Side-chain replacements in a minibinder against an N-acetyltransferase

The target is an N-acetyltransferase from Gammaproteobacteria.

Target sequence: MHAIKLTSTHCIIRPFQLKDLECFAEYRGQESVARYQSWSNYSYQDAVKLFEAMDYSTFGSIGQWYQLAIVAKKGDSLLGDLAIHFVDEQQLEIGFTVAPQFQGQGIASEAVSALLAYVFTHLKIHRVTATTDVNNVASYKLLEKLKFRREAHFIQNIFFKGKWGDEYQYALLRSESVSRK

Starting binder sequence: MREQFEALLRKTRSFNITAELERTLDRIEAEFDEREARGEDLEPVMEEAESALRQAARFLRGV

Structure prediction before any mutation:
């Protein structure tokens, strides 16, 4: 267990643990989640492979992705996950998923807000981006609620599951998150 | 064309990819070798390799 632990009103954001992987693989494999991802199926072994590739002692390393668990404060059950890619010394990309059974309860908004506060105030990150399928309305509306700006509409930039698709890219600057209270 | 193909597969495998995608790469590799040995058109297999790379690049975002 290492490095990052964030606390919000109802959640803890922490490194994945072995005990999280069964639930993680289960919700990633659900059709509603896999629909917008590069996989059709997601197995427990896929989750183990991702977990074993993760070295949290190097958290913050340029060019690396890190998966963090979103867990309930009471009971430590896995609610979803955050993904962080350190693009360079001043910029990162994020992703997020809430397990379908826990969606619609403000969990993603709360967890992403806690992450943003941490990366802007403690890590002094300049700019955070997130990219989503244009059809993933729930995701990009969440980004807009969190005051991310839509900077791009990429037309037919991604090919998976047999067709070309579009993406939106959103961004938020540190100065935008701390200016104007 | 073999060098380009091998580079595409190496880059794709450098991502943390699912078992599903690993099996796809193995199949693509076998198909490339068979077509090359027969002197057949390699472009369809090159397109599959490029598609696999695009899929791998999206796997780690989690959105």
């Amino acid at each position: 267990m290492h490095a990052i632990k964030l606390t919000s009103t109802h959640c803890i954001i922490r490194p994945f643990q072995l005990k999280d992987l069964e639930c993680f693989a289960e919700y990633r494999g659900q059709e509603s989640v896999a629909r917008y991802q590069s996989w059709s199926n997601y197995s427990y072994q896929d989750a183990v492979k991702l977990f074993e590739a993760m070295d949290y002692s190097t958290f913050g390393s340029i060019g690396q992705w890190y998966q963090l668990a979103i867990v309930a404060k009471k009971g430590d059950s896995l609610l979803g996950d955050l993904a962080i890619h350190f693009v360079d010394e001043q910029q990162l990309e994020i992703g997020f998923t809430v397990a379908p059974q826990f969606q619609g309860q403000g969990i993603a908004s709360e967890a992403v807000s806690a992450l943003l506060a941490y990366v802007f105030t403690h890590l002094k990150i300049h700019r955070v981006t997130a990219t989503t399928d244009v059809n993933n309305v729930a995701s990009y509306k969440l980004l807009e609620k969190l005051k991310f700006r839509r900077e791009a509409h990429f037309i037919q930039n991604i090919f998976f599951k047999g067709k070309w698709g579009d993406e939106y890219q959103y961004a938020l600057l540190r100065s935008e998150s701390v200016s104007r209270k | 064309m073999r060098e380009q193909f091998e580079a595409l597969l190496r880059k794709t495998r450098s991502f943390n990819i699912t078992a599903e995608l690993e099996r796809t790469l193995d199949r693509i590799e076998a198909e490339f070798d068979e077509r090359e040995a027969r002197g057949e058109d390699l472009e369809p297999v090159m397109e599959e390799a490029e598609s696999a790379l695009r899929q791998a690049a999206r796997f780690l975002r989690g959105v």

Nothing here is measured: all structures and outcomes are computed predictions.

1. Problem: Is it true that Ile17Gln in the binder would leave predicted binding unaffected? Solution: Yes, essentially unaffected. Loop residue Ile17 hydrogen-bonds to target Lys49 through its backbone, which may explain the tolerance, although Gln17 cannot be placed reliably. The starting design remains the baseline.

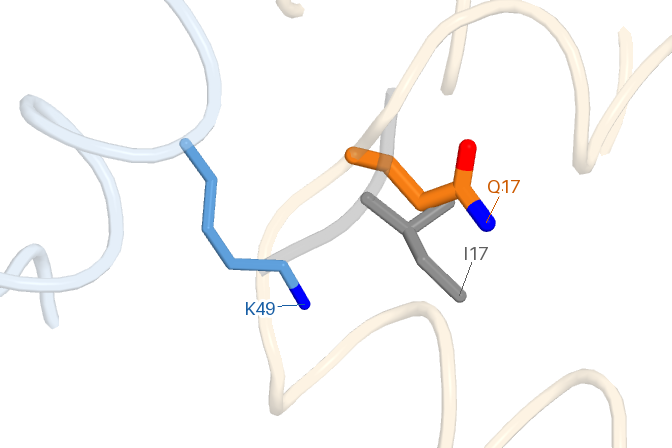
Ile17Gln beside target Lys49, with the old side chain gray, the new one orange and the target blue. Only one of the repeated predictions is pictured each time, with dashes for its possible hydrogen bonds; the text counts only contacts that most of the models share.

2. Problem: Is the Val63Met mutant predicted to bind worse than the baseline? Solution: No, better. This terminal residue keeps its backbone hydrogen bond to target Gln37 and its contact with Gly95, while exchanging target Thr132 for Phe96 and Leu143. The longer, flexible methionine probably reaches hydrophobic surface that valine cannot. This mutant becomes the baseline.

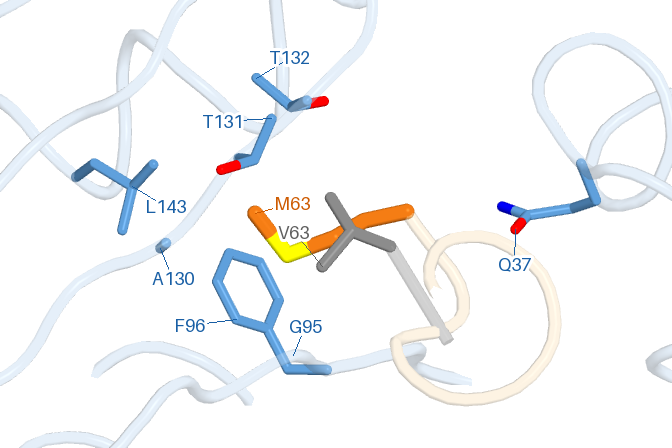
Val63Met among target Gln37, Gly95, Phe96, Thr132 and Leu143.

3. Problem: Where does Ile17Trp/Arg58Tyr belong: stronger binder, weaker binder or no change? Solution: A far weaker binder, by prediction. Arg58, in the binder's third helix, forms salt bridges with target Asp133 and Glu167 and hydrogen-bonds to the backbone of Tyr36. Neither new residue has a dependable position. Losing the charge plausibly hurts, but the two replacements cannot be separated here.

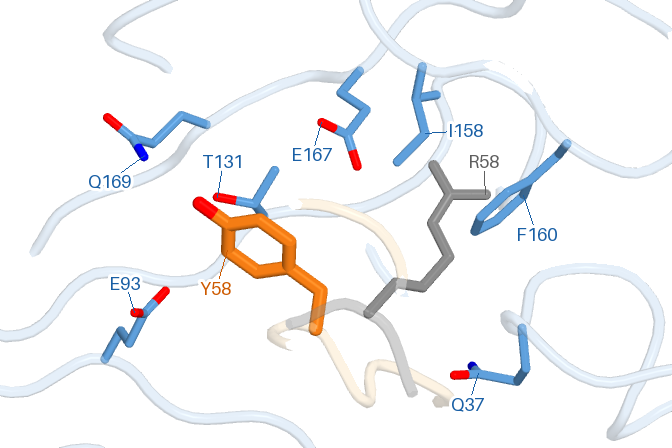
Arg58Tyr near target Gln37, Ile158, Phe160 and Glu167.

4. Problem: Is Arg58Gln affinity-enhancing, affinity-reducing or neutral? Solution: Affinity-reducing, as modelled. Glutamine still touches target Gln37 and finds a hydrogen bond to the backbone of Ser38, but the salt bridges disappear. A neutral polar group seems a poor substitute for a positive charge beside these carboxylates.

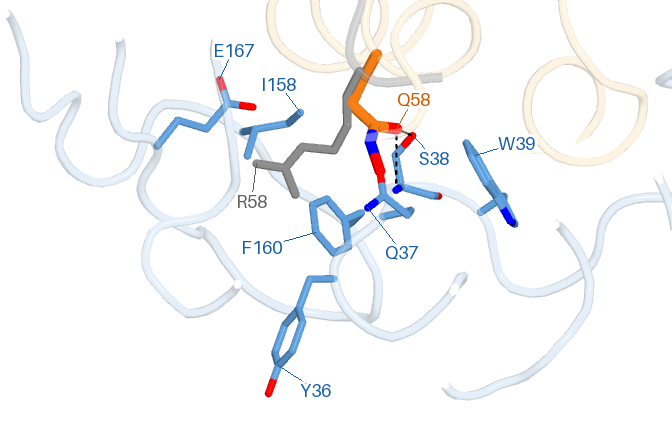
Arg58Gln with target Tyr36, Gln37, Ser38 and Glu167.

5. Problem: Is Leu60Met worth making? Solution: Probably not; binding is predicted to fall. Leu60, in the binder's third helix, rests against target Trp65 and hydrogen-bonds through its backbone to Gln67. Methionine's placement is uncertain, so we can only infer that branched leucine fits the aromatic ring better.

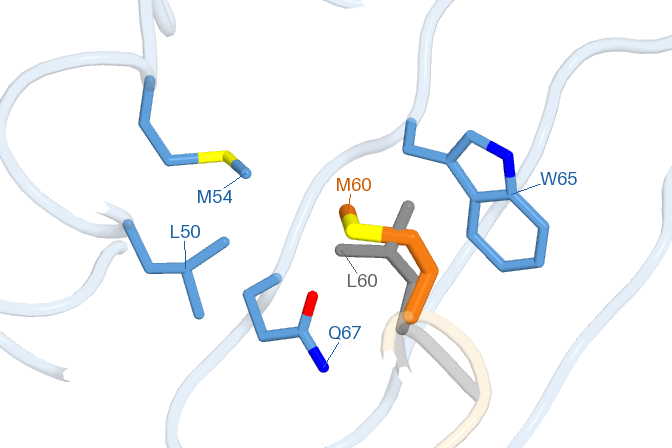
Leu60Met near target Leu50, Met54, Trp65 and Gln67.

6. Problem: Is the predicted effect of Arg61Gln on affinity positive, negative or null? Solution: Strongly negative. At the end of the same helix, Arg61 pairs with target Glu93 and Glu167, lies against Trp65, and hydrogen-bonds to the backbones of Phe96 and Thr131. Glutamine gets no reliable placement; being shorter and uncharged, it probably cannot sustain this network.

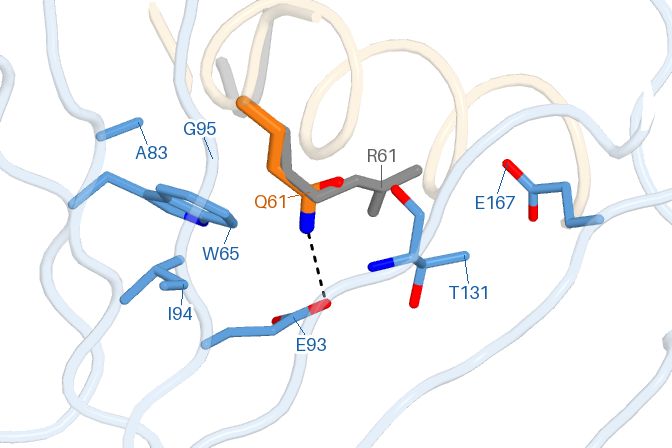
Arg61Gln among target Trp65, Glu93, Thr131 and Glu167.

7. Problem: Would Arg58Gln/Gly62His leave binding unaffected? Solution: No, predicted binding drops sharply. The backbone of binder loop residue Gly62 hydrogen-bonds to target Gln37 and Thr97, and neither new residue can be located with confidence. Arg58Gln alone costs less, suggesting that histidine adds harm, perhaps through crowding.

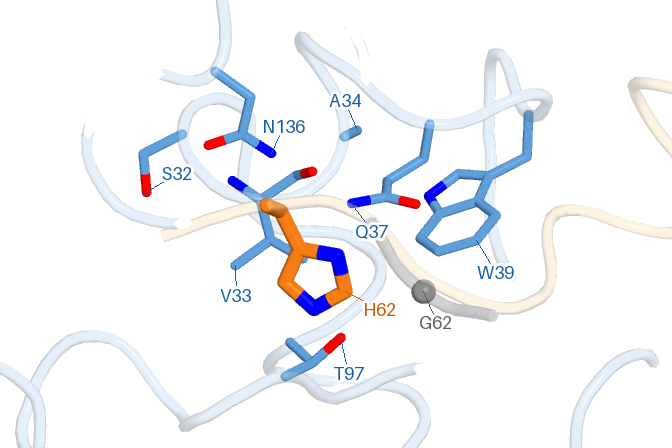
Gly62His, laid onto the earlier design's pose, near target Gln37, Trp39 and Thr97.

8. Problem: Is the Arg58Phe mutant worse at binding than the baseline? Solution: Yes, far worse in the prediction. The ring's position is unresolved, but it cannot form arginine's salt bridges to target Asp133 and Glu167. Together with the glutamine result, this points to a need for positive charge.

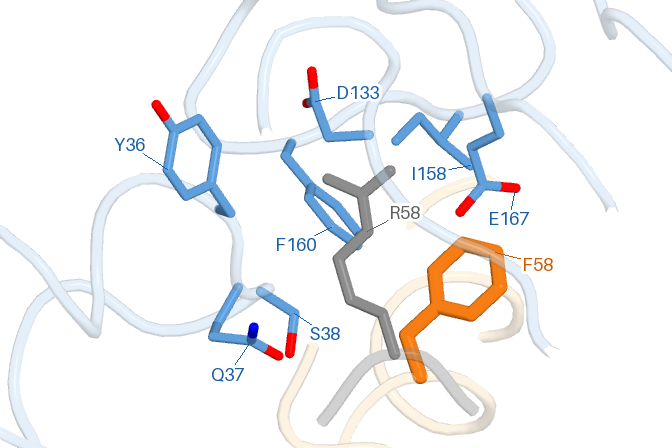
Arg58Phe with target Tyr36, Asp133, Phe160 and Glu167.

9. Problem: Which bin takes Phe59Asp: stronger binder, weaker binder or no change? Solution: A far stronger binder, as computed. Phe59, in the binder's third helix, lies against target Trp39 and Tyr42. Aspartate gives up Tyr42 but keeps Trp39 and hydrogen-bonds to both the side chain and backbone of target Ser38. These bonds probably outweigh the lost ring, and nearby target Arg28 may welcome the negative charge. This is the new baseline.

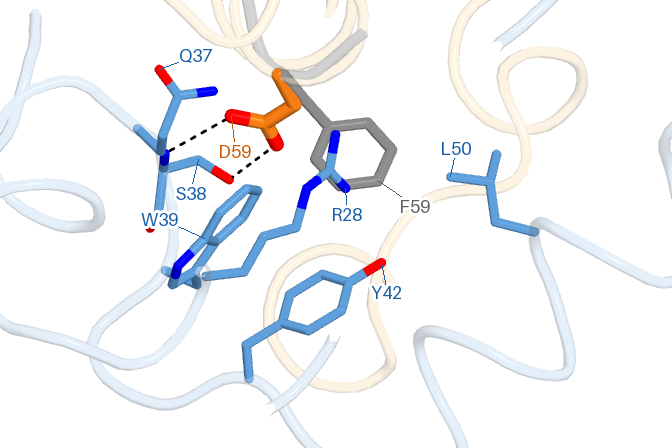
Phe59Asp among target Arg28, Ser38, Trp39 and Tyr42.

10. Problem: Should we class Asp59His as affinity-enhancing, affinity-reducing or neutral? Solution: It is predicted to be strongly affinity-reducing. Histidine retains the backbone hydrogen bonds to target Arg28 and Gln37 and still touches Trp39, but loses every contact with Ser38. That supports the inference that a small carboxylate engaging the serine suits this site better than a ring.

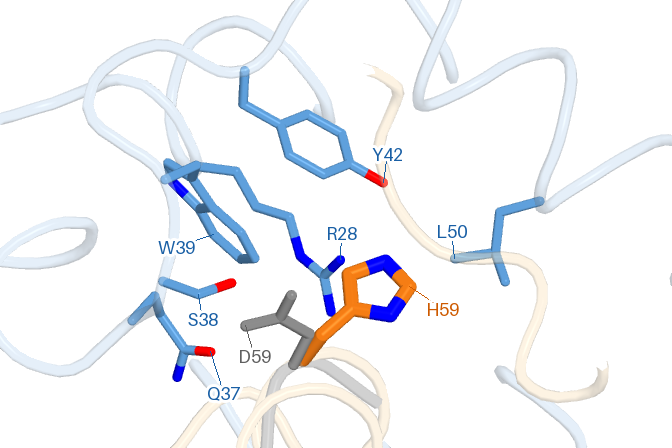
Asp59His beside target Arg28, Gln37, Ser38 and Trp39.

11. Problem: Is Ile17Gln worthwhile on the present baseline? Solution: Probably not; binding is expected to fall. The backbone hydrogen bond to target Lys49 goes, and glutamine only grazes Asp46, Lys49 and Leu50 of the target. The same replacement is neutral in the starting design, so its effect appears to depend on the rest of the binder.

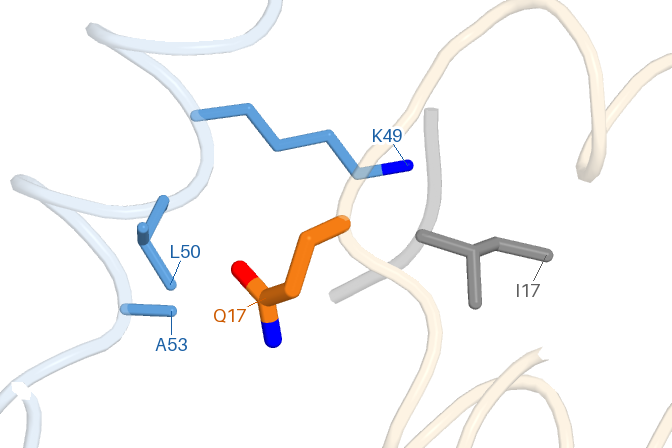
Ile17Gln near target Lys49, Leu50 and Ala53.

12. Problem: Does Arg61Phe have a positive, negative or null effect on modelled affinity? Solution: Negative. Phenylalanine keeps the backbone bond to target Phe96 and settles against Ala83, His85 and Glu93 through Gly95. The salt bridges to target Glu93 and Glu167 vanish, however, and the new packing apparently does not repay them.

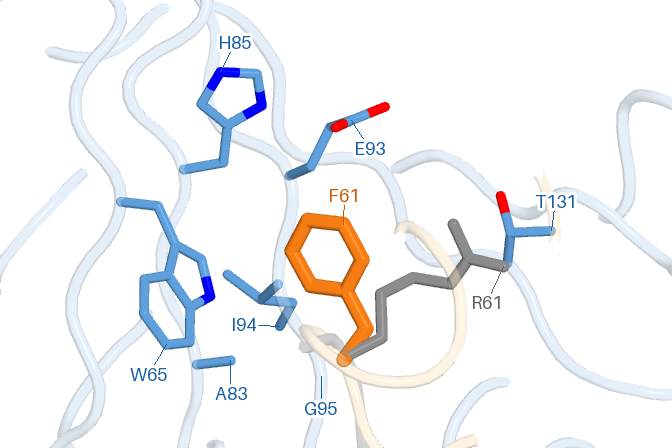
Arg61Phe among target Ala83, His85, Glu93, Ile94 and Gly95.

13. Problem: Is it true that Gly62Ala would leave binding unaffected? Solution: No, computed binding drops. Alanine preserves the backbone hydrogen bond to target Thr97, but binder Asp59 loses its bond to target Arg28. Even a methyl group may crowd this turn or restrict a backbone shape that glycine allows.

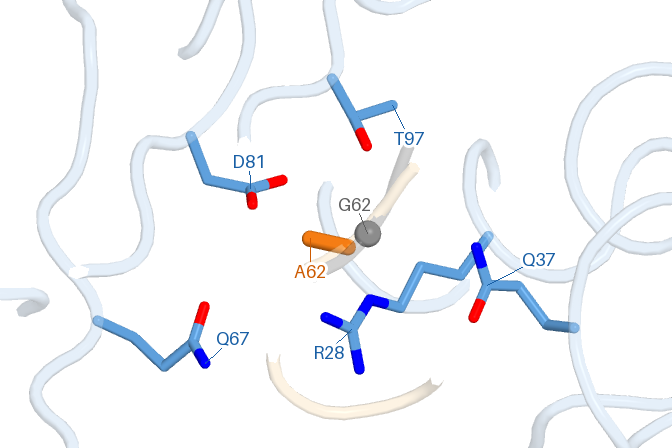
Gly62Ala with target Arg28, Gln37 and Thr97.

14. Problem: Is Ala19Tyr expected to bind worse than the baseline? Solution: No, they are comparable. This position in the binder's second helix keeps its backbone hydrogen bond to target Asp46, while the ring adds contacts with Gln45, Asp46 and Lys49. Covering such polar residues may simply earn little. The baseline keeps alanine.

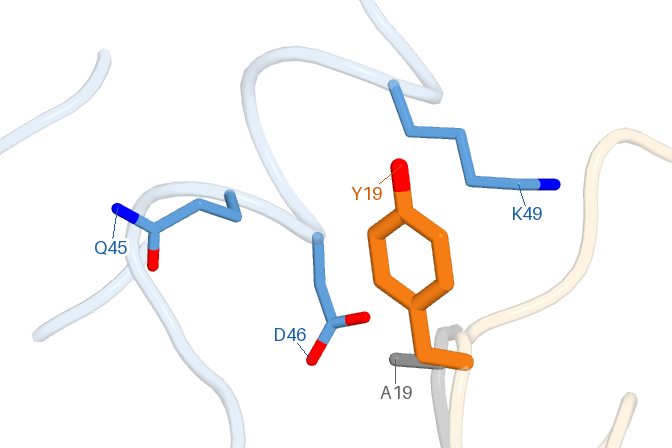
Ala19Tyr beside target Gln45, Asp46 and Lys49.

15. Problem: How does Thr18Ser sort: stronger binder, weaker binder or no change? Solution: No change is predicted. In the binder's loop, threonine touches target Trp39, Tyr42 and Asp46, whereas serine reaches only Tyr42. Either that packing matters little, or new backbone hydrogen bonds from binder Met63 compensate. Threonine stays.

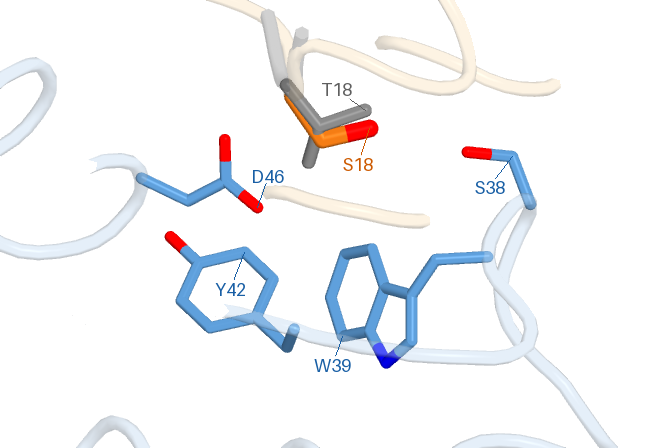
Thr18Ser near target Trp39, Tyr42 and Asp46.

16. Problem: Is Asn16Pro/Glu48Leu affinity-enhancing, affinity-reducing or neutral? Solution: Affinity-enhancing, by prediction. Proline keeps asparagine's contacts with target Leu50 and Ala53, adds Lys49, and may stiffen the binder's loop. In the third helix, Glu48 has no consistent partner, while leucine meets target Phe159, a sensible hydrophobic pairing. Neither replacement is tested alone, so the credit goes to the pair, and both join the baseline.

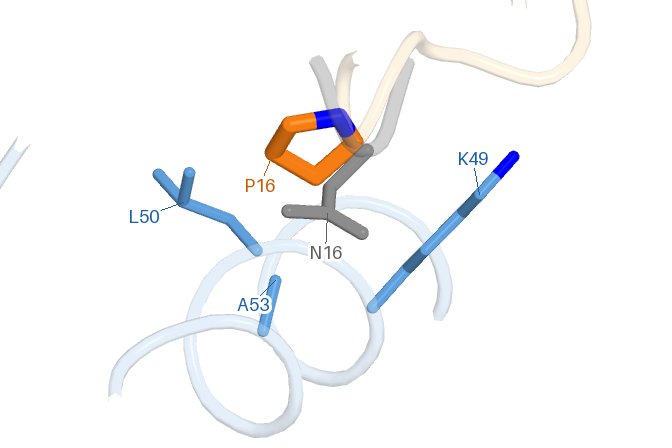
Asn16Pro against target Lys49, Leu50 and Ala53.

The best design overall is Asn16Pro/Glu48Leu/Phe59Asp/Val63Met, with a confidently modelled interface and far better predicted binding than the start.

Final binder sequence: MREQFEALLRKTRSFPITAELERTLDRIEAEFDEREARGEDLEPVMELAESALRQAARDLRGM

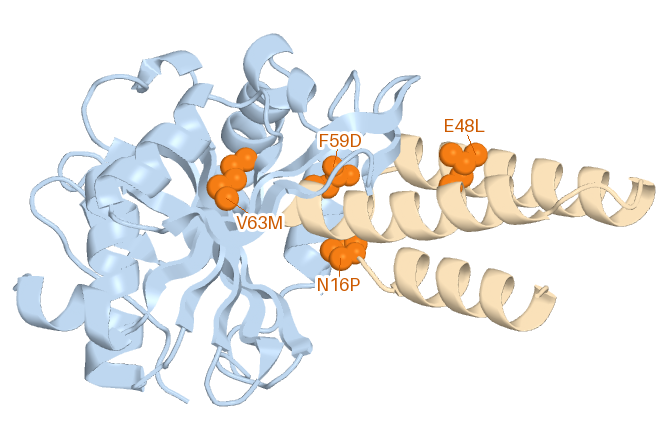
The final complex, with the target pale blue, the binder pale orange and side chains that differ from the start as orange spheres.

What, then, does this target want? The predictions favor an interface carried by binder positions 58 to 63. Arginines at 58 and 61 meet the target's acidic Glu93, Asp133 and Glu167. Aspartate at 59 hydrogen-bonds to target Ser38, leucine at 60 lies against target Trp65, glycine suits the turn at 62, and methionine at 63 reaches target Phe96. Proline at binder position 16 and leucine at 48 are favored together, facing target Leu50 and Phe159 respectively.

The predictions argue against neutral or aromatic substitutes for either arginine, rings at 59, methionine at 60 and added bulk at 62. Binder position 17 is safest as isoleucine, while serine at 18 and tyrosine at 19 are tolerated without predicted gain.